# Reading a Nanobody Interface, One Mutation at a Time

Our target is a glycosyltransferase from Streptococcus, possibly one domain of it. Enzymes of this family transfer sugars onto other molecules.

Target sequence: MKVNILMSTYNGQQFLAEQIRSIQDQSYTDWTLFIRDDGSSDNTKEILKDFEHQDSRIHLIDSDKSDNLGVIKSFHKLVNHHRADYYFFSDQDDVWLPNKLELSLKEAQNYLADLPLMVYM

The binder is a nanobody of 126 residues, numbered sequentially along the chain.

Starting design: QVQLQESGGGLVQAGGSLRLSCAASERPVSTLIVGWFRQGPGKEREFAAAIDGKDGSTYYADSVKGRFTISRDNDKNTVYLQMNSLKPDDTAVYYCAAFERVPVRGTSALVYRSYWGQGTQVTVSS

In silico complex, binder last:
Amino acid sequence: MKVNILMSTYNGQQFLAEQIRSIQDQSYTDWTLFIRDDGSSDNTKEILKDFEHQDSRIHLIDSDKSDNLGVIKSFHKLVNHHRADYYFFSDQDDVWLPNKLELSLKEAQNYLADLPLMVYM
Amino acid sequence: QVQLQESGGGLVQAGGSLRLSCAASERPVSTLIVGWFRQGPGKEREFAAAIDGKDGSTYYADSVKGRFTISRDNDKNTVYLQMNSLKPDDTAVYYCAAFERVPVRGTSALVYRSYWGQGTQVTVSS
């Protein structure tokens, strides 16, 4: 299963590196991280460029402030770059435990397997 | 597991119209984000249009805005893409995709599962 993660950042220089490293340290490794900076004025953009250079799974994407922002606009940018089975949307200040992706994916698969078919037929 | 069945593709002359359909099973389209993506010859896949099934909000790529209209029929559990004023550059395989919100405990992250149709060919002749 391929996982795409979108993270939005704004003036996050203090904790951003810890957050990104917590994603890099995940036990589940088949992920790609897309980061959209929402106009930071601190060192956030420099930190982001360093991570993009160091890890081929990390990509900076342009902020397009002219579009209506929301889940659909985020999907449009993420899906155009890479197709994935799961999409995770996270904030910059949510440090992840090492097994977050692994456990989240297992729970998601169990939820989908348990839904009754006839409810929607 | 959501299954998506596309139909309505075919050959059409430039300036003509087609309507694509995406019939969903297992989940109401009113609970999904449903979109159309296309891949032309030798090109990367690109977004065309999407509808949020919950509130009916629609979104379009600039290349199709004003010519394509996405809509839904909740009773038939189907999403439509009406394509007008077609150009040879619109020639592509069109894929329907659905995105289902999956509740996962112990996280603030929003998690979506994606489902994809097999694709339907649209060919626009000059």

The site on the target combines two helical stretches, around Val71 to Asn80 and Lys100 to Leu112, with a strand from Tyr86 to Ser90 and nearby loops. It is largely greasy and aromatic, with charges at Arg83, Asp85, Asp94, Lys100 and Glu107. The binder's long CDR3 covers much of it, while CDR1 and CDR2 reach the rest.

Every structure and every verdict on binding here is computed; none of it comes from an experiment. Each variant is compared with the working design, meaning the best one so far.

## 1. Y112N

We begin in CDR3. The binder's Tyr112 packs against target Val71, Phe75 and Phe89, and its backbone pairs with that of Tyr87. The mutation puts a smaller, polar asparagine there.

Binding of the target by this binder after Y112N is predicted to deteriorate severely. The model finds no reliable placement for Asn112, so there are no new contacts to read. A plausible reason is that a polar amide is a poor replacement for an aromatic ring among greasy neighbors. The starting design stays the working design.

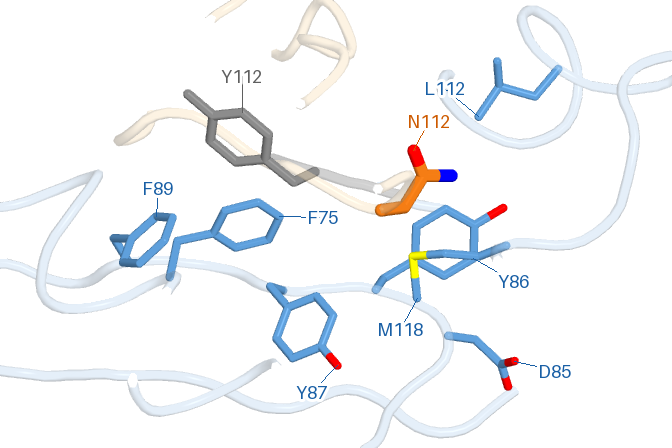
Close-up of Y112N, with the old side chain in gray, the new one in orange and target residues, including Phe75, Tyr87 and Phe89, in blue. The close-ups each come from a single predicted structure, whose polar contacts are dashed; the text follows the consensus of the predictions, so the two can differ.

## 2. Y112F

Same position, same starting contacts. This time the ring stays and only tyrosine's hydroxyl goes.

What Y112F produces, where the target is concerned, is predicted to be essentially unaltered binding. Phe112 keeps the packing on Val71, Phe75 and Phe89, and the backbone pairing with Tyr87. The hydroxyl probably contributes little here. The working design keeps its tyrosine.

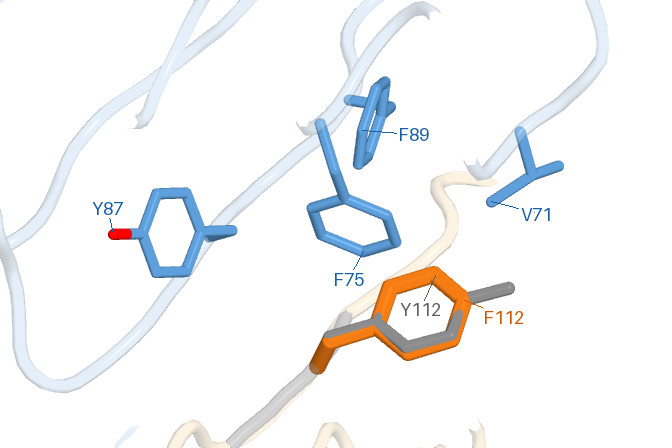
Close-up of Y112F with target residues Val71, Phe75, Tyr87 and Phe89.

## 3. R113K

Next door, the binder's Arg113 forms a salt bridge with target Asp85, and its side chain hydrogen-bonds to that residue's backbone. It also packs on Asp85, Tyr86 and Leu112. Lysine keeps the positive charge on a different side chain.

Following R113K, this binder is predicted to bind the target more strongly. Lys113 still packs on Tyr86 and Leu112, but the direct contacts with Asp85 are gone. Elsewhere, Ala109 gains Ser90 and Tyr59 loses Lys73. These contacts don't explain the gain, and we should say so. R113K is carried forward.

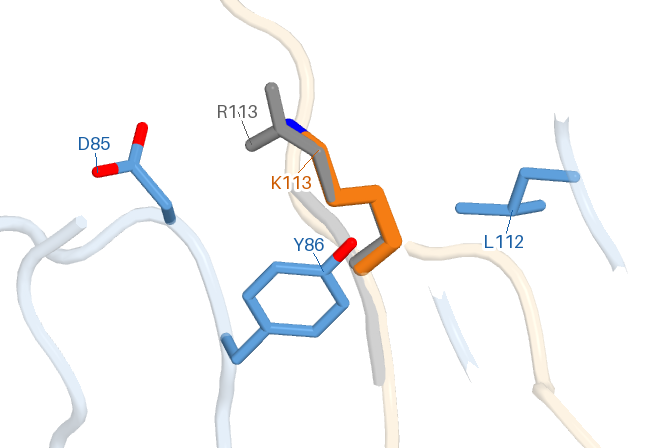
Close-up of R113K with target residues Asp85, Tyr86 and Leu112.

## 4. S114A

The binder's Ser114 does two jobs. Its side chain hydrogen-bonds to the backbone of target Ala84 and Asp85, while its own backbone pairs with that of Asp85. It also packs on Tyr87. Alanine removes the hydroxyl.

S114A likely leaves complex formation about as it was, by the model's account. Ala114 keeps the backbone pairing and the Tyr87 contact, and loses only the side-chain hydrogen bonds. Those bonds may add little beyond the backbone pairing. The mutation is not carried forward.

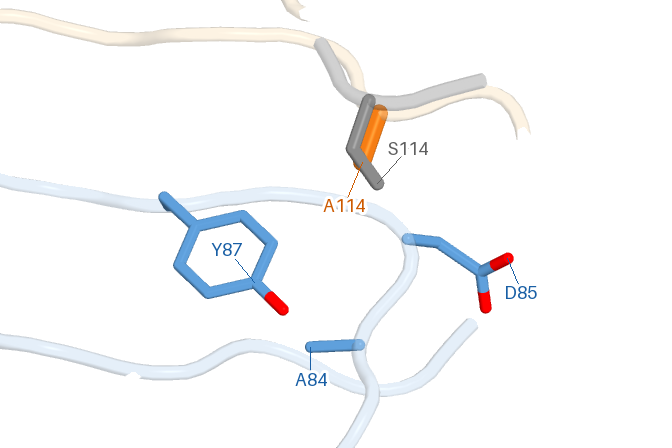
Close-up of S114A with target residues Ala84, Asp85 and Tyr87.

## 5. F99M

The binder's Phe99, also in CDR3, packs on target Phe75, Val79 and Tyr87. Methionine is greasy too, but flexible and not aromatic.

Binding of the target by this binder after F99M is predicted to remain comparable. Met99 holds Phe75 and Tyr87 but drops Val79. Around it, Phe37 gains Phe75 just as Tyr112 loses it. A hydrophobic side chain may be enough here, with or without a ring. The working design is unchanged.

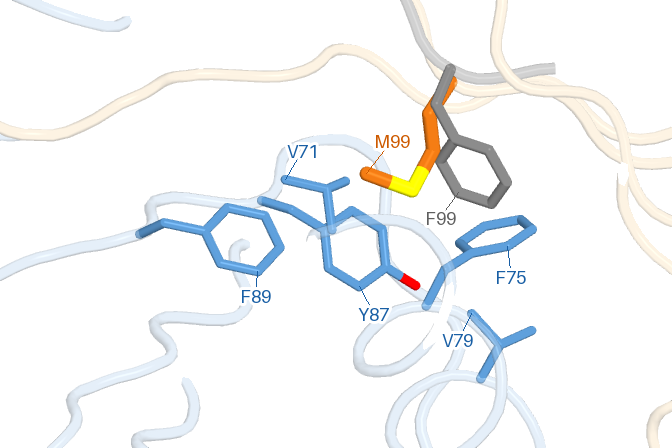
Close-up of F99M with target residues Val71, Phe75, Val79, Tyr87 and Phe89.

## 6. Y112D

Back to Tyr112, still on Val71, Phe75 and Phe89 and still paired with Tyr87's backbone. The variant places a negative charge there.

What Y112D produces, where the target is concerned, is predicted to be far weaker binding. Asp112 has no dependable modelled position. The likely reason is that burying a charge against greasy side chains is costly. The working design stands.

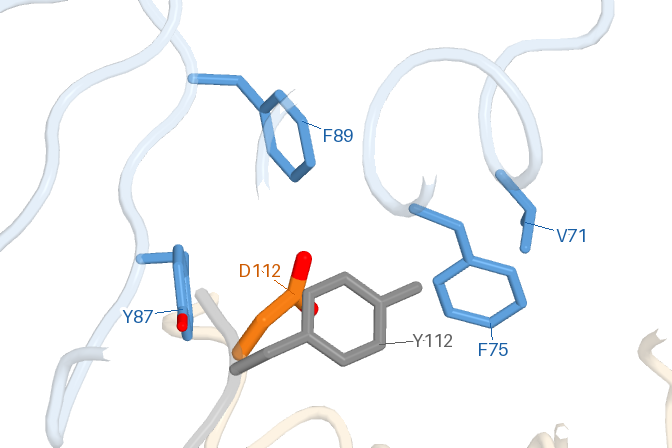
Close-up of Y112D with target residues Val71, Phe75, Tyr87 and Phe89.

## 7. R27Q, Y59F and E100D

Three mutations arrive together. In CDR1, the binder's Arg27 hydrogen-bonds through its side chain to the backbone of target Leu112 and packs on Leu115. In CDR2, Tyr59 packs on Leu69 and Ile72. In CDR3, Glu100 only grazes Leu112 and Leu115.

Following R27Q, Y59F and E100D, this binder is predicted to bind the target far more weakly. None of the three new residues is placed with confidence, and no variant tests them singly, so the blame can't be assigned. None is kept.

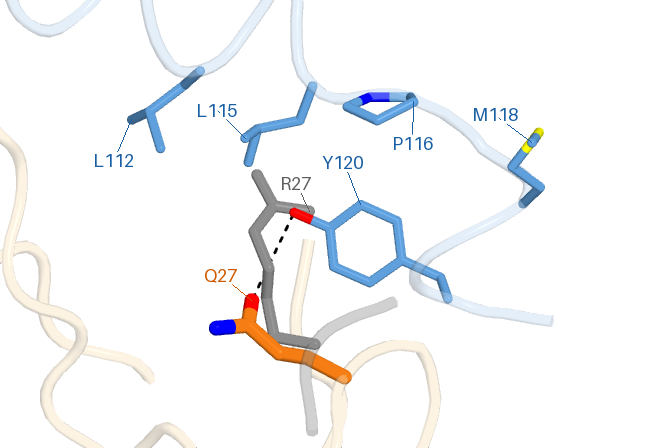
Close-up of R27Q with target residues Leu112, Leu115, Pro116, Met118 and Tyr120.

## 8. I33F, V104E and L110F

Another trio. The binder's Ile33 packs on target Ile72 and Phe75, and Val104 on Ser104. Leu110 packs on Phe89 and pairs with its backbone.

Together, I33F, V104E and L110F likely disfavor complex formation, a plain loss in the prediction. Glu104 does gain a salt bridge with Lys100 and a hydrogen bond to Ser104. Against that, Phe33 keeps only Ile72, and Phe110 has just slight contact with Tyr87 and Phe89, without the backbone pairing. Arg105 also loses its backbone hydrogen bond to Glu107. The new salt bridge apparently doesn't compensate, though the three effects can't be separated. The working design remains.

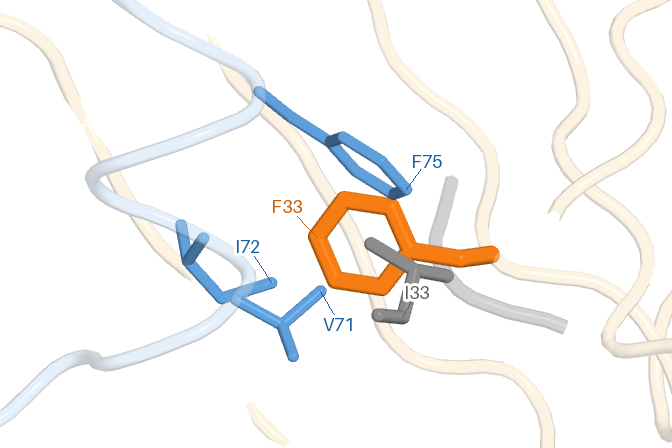
Close-up of I33F with target residues Val71, Ile72 and Phe75.

## 9. K113Q

The binder's Lys113 packs on target Tyr86 and Leu112. Glutamine is also polar, but carries no charge.

Binding of the target by this binder after K113Q is predicted to deteriorate severely. The model gives Gln113 no trustworthy position. Since arginine and lysine both fared better, a positive charge may matter here, perhaps because Asp85 is close by, although Lys113 shows no direct contact with it. Lysine stays.

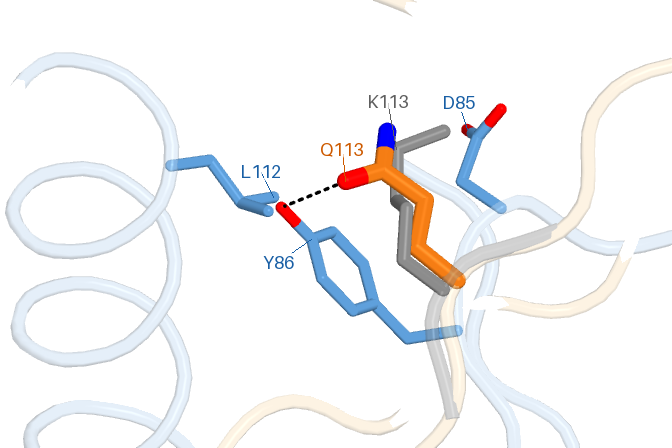
Close-up of K113Q with target residues Asp85, Tyr86 and Leu112.

## 10. G106V

The binder's Gly106, in CDR3, has no side chain and makes only marginal contact with target Lys100. Valine adds a small greasy branch.

What G106V produces, where the target is concerned, is predicted to be tighter binding. Val106 packs on Leu103 and Ser104, and its backbone hydrogen-bonds to Glu107. Arg45 gains Val79, while Ile33 loses Phe75. The added hydrophobic contact probably helps. G106V joins the working design.

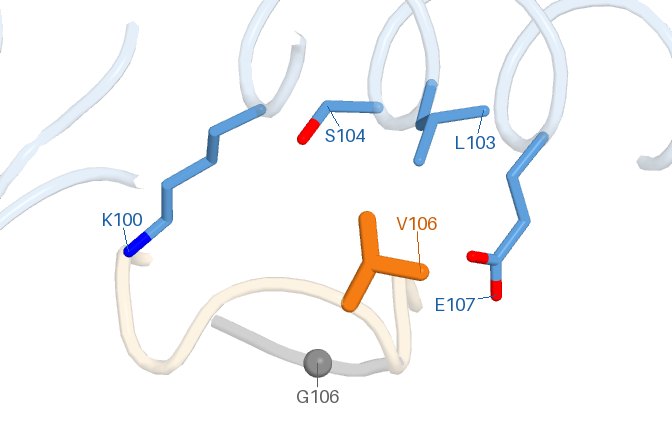
Close-up of G106V with target residues Lys100, Leu103, Ser104 and Glu107.

## 11. V106P

Now Val106, with its contacts to target Leu103 and Ser104 and its backbone hydrogen bond to Glu107, gives way to the more rigid proline.

Following V106P, this binder is predicted to bind the target more weakly. Pro106 retains only a marginal touch on Lys100. Leu110 gains Phe89, but Ala109 loses Ser90. Losing valine's packing and hydrogen bond is the likeliest reason. Valine stays.

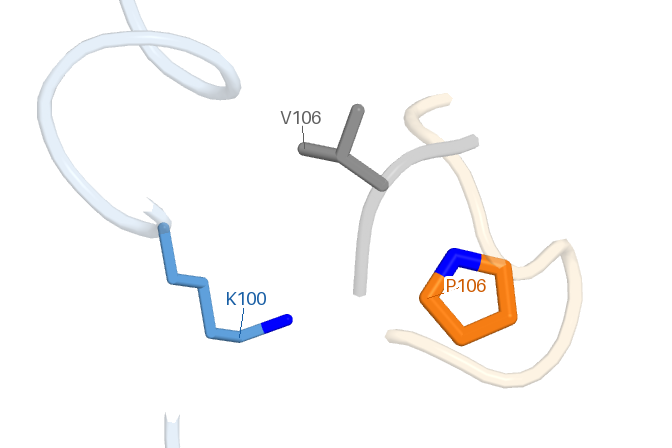
Close-up of V106P, the old binder laid onto the new pose, with target residue Lys100.

## 12. Y112D, on the updated design

We revisit this mutation with Val106 in place. Tyr112 now packs on target Phe75 and Phe89, and still pairs with Tyr87's backbone.

Y112D likely disfavors complex formation strongly, as the model sees it. Again, Asp112 can't be placed with confidence. The earlier inference about a charge in greasy surroundings still fits, and the changes made since don't rescue it. Tyrosine stays.

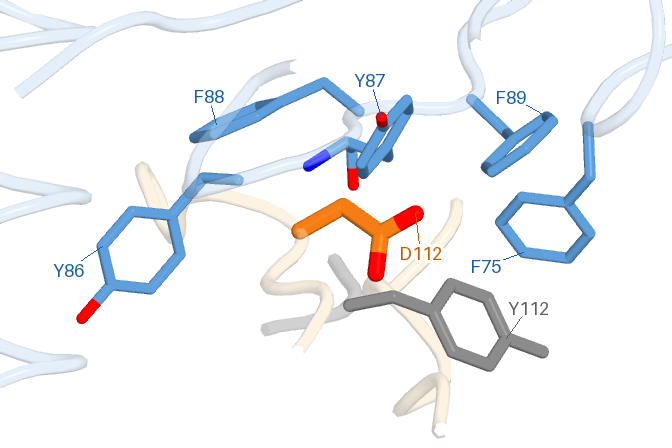
Close-up of Y112D, the variant laid onto the earlier design's pose, with target residues Phe75, Tyr86, Tyr87, Phe88 and Phe89.

## 13. F99S, P103L and A109G

Three CDR3 mutations together. The binder's Phe99 packs on target Phe75 and Tyr87, Pro103 on Tyr111, and Ala109 on Phe88 and Ser90.

Binding of the target by this binder after F99S, P103L and A109G is predicted to deteriorate severely. No new contact can be read with confidence. Serine's small polar side chain may suit the greasy pocket at 99 poorly, but the trio doesn't isolate it. All three are dropped.

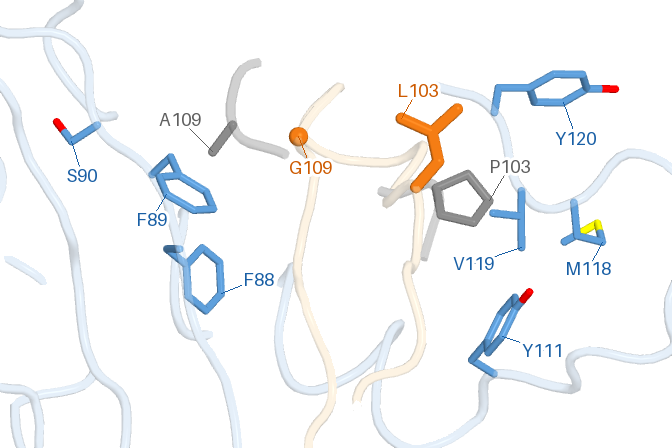
Close-up of P103L and A109G with target residues including Phe88, Phe89, Ser90 and Tyr111.

## 14. D52E

In CDR2, the binder's Asp52 has no lasting contact with the target in the working design. Glutamate keeps the charge and is slightly longer.

What D52E produces, where the target is concerned, is predicted to be much the same binding. Glu52 reaches Ile72, while Arg45 loses Val79. One contact gained and one lost may roughly cancel. Aspartate stays.

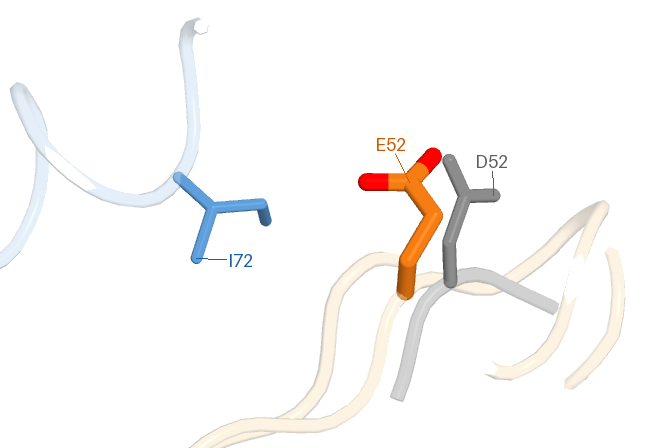
Close-up of D52E with target residue Ile72.

## 15. E26I, A109D and S114A

One more trio. The binder's Glu26 packs on target Leu117, and Ala109 on Phe88 and Ser90. Ser114 has the contacts we met earlier: side-chain hydrogen bonds to the backbone of Ala84 and Asp85, backbone pairing with Asp85, and packing on Tyr87.

Following E26I, A109D and S114A, this binder is predicted to bind the target more strongly. Ile26 pairs through its backbone with Met118. Asp109 keeps its packing, hydrogen-bonds to Ser90 and forms a salt bridge with Lys100, despite the like charge of Asp94 nearby. Ala114 keeps its backbone pairing. The opposite charges of Asp109 and Lys100 plausibly help, but the trio doesn't prove it. All three are carried forward.

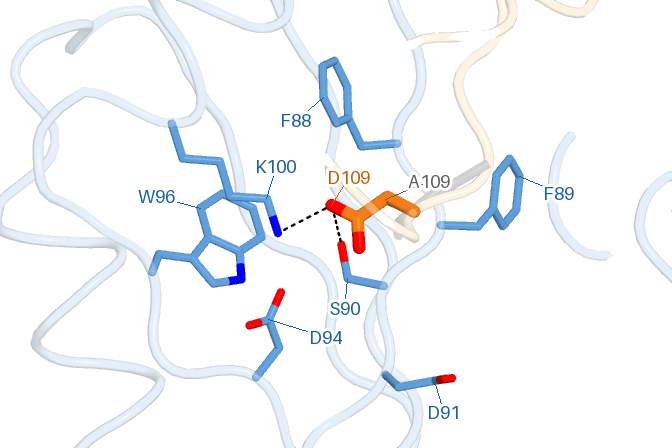
Close-up of A109D with target residues including Phe88, Ser90, Asp94 and Lys100.

## The design we end with

This last working design is the best overall. It differs from the start by E26I, G106V, A109D, R113K and S114A, and is predicted to bind far better, with moderate confidence in the modelled interface.

Final design: QVQLQESGGGLVQAGGSLRLSCAASIRPVSTLIVGWFRQGPGKEREFAAAIDGKDGSTYYADSVKGRFTISRDNDKNTVYLQMNSLKPDDTAVYYCAAFERVPVRVTSDLVYKAYWGQGTQVTVSS

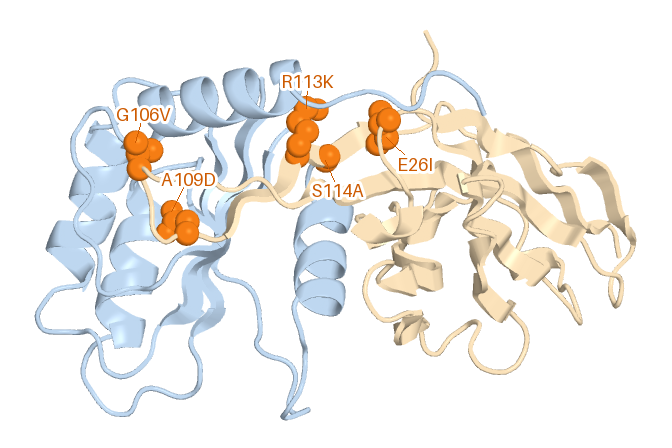
The whole final complex, target in pale blue and binder in pale orange, with the side chains that differ from the start as orange spheres.

## What this target wants from a binder

The predictions favor an aromatic side chain at position 112, against Phe75 and Phe89: tyrosine and phenylalanine serve about equally, while asparagine and aspartate are heavily penalized. At 113 they favor a positive charge, with lysine ahead of arginine and glutamine far behind.

At 106, valine beats both glycine and proline, which suggests a small greasy side chain over Leu103 and Ser104. Position 99 accepts phenylalanine or methionine; serine appeared only in a failed trio, so avoiding it is a cautious guess. Position 114 needs little from its side chain, since serine and alanine score alike while the backbone pairing with Asp85 persists. Position 52 tolerates either acid.

Aspartate at 109, facing Lys100, and isoleucine at 26 look promising, but were only tested together. Changes at 27, 33, 59, 100, 103, 104 and 110 came only in losing groups, so their individual roles remain open. Above all, the predictions advise against putting polar or charged groups into the aromatic pocket around 112, and against counting on a new salt bridge to make up for lost packing and backbone pairing.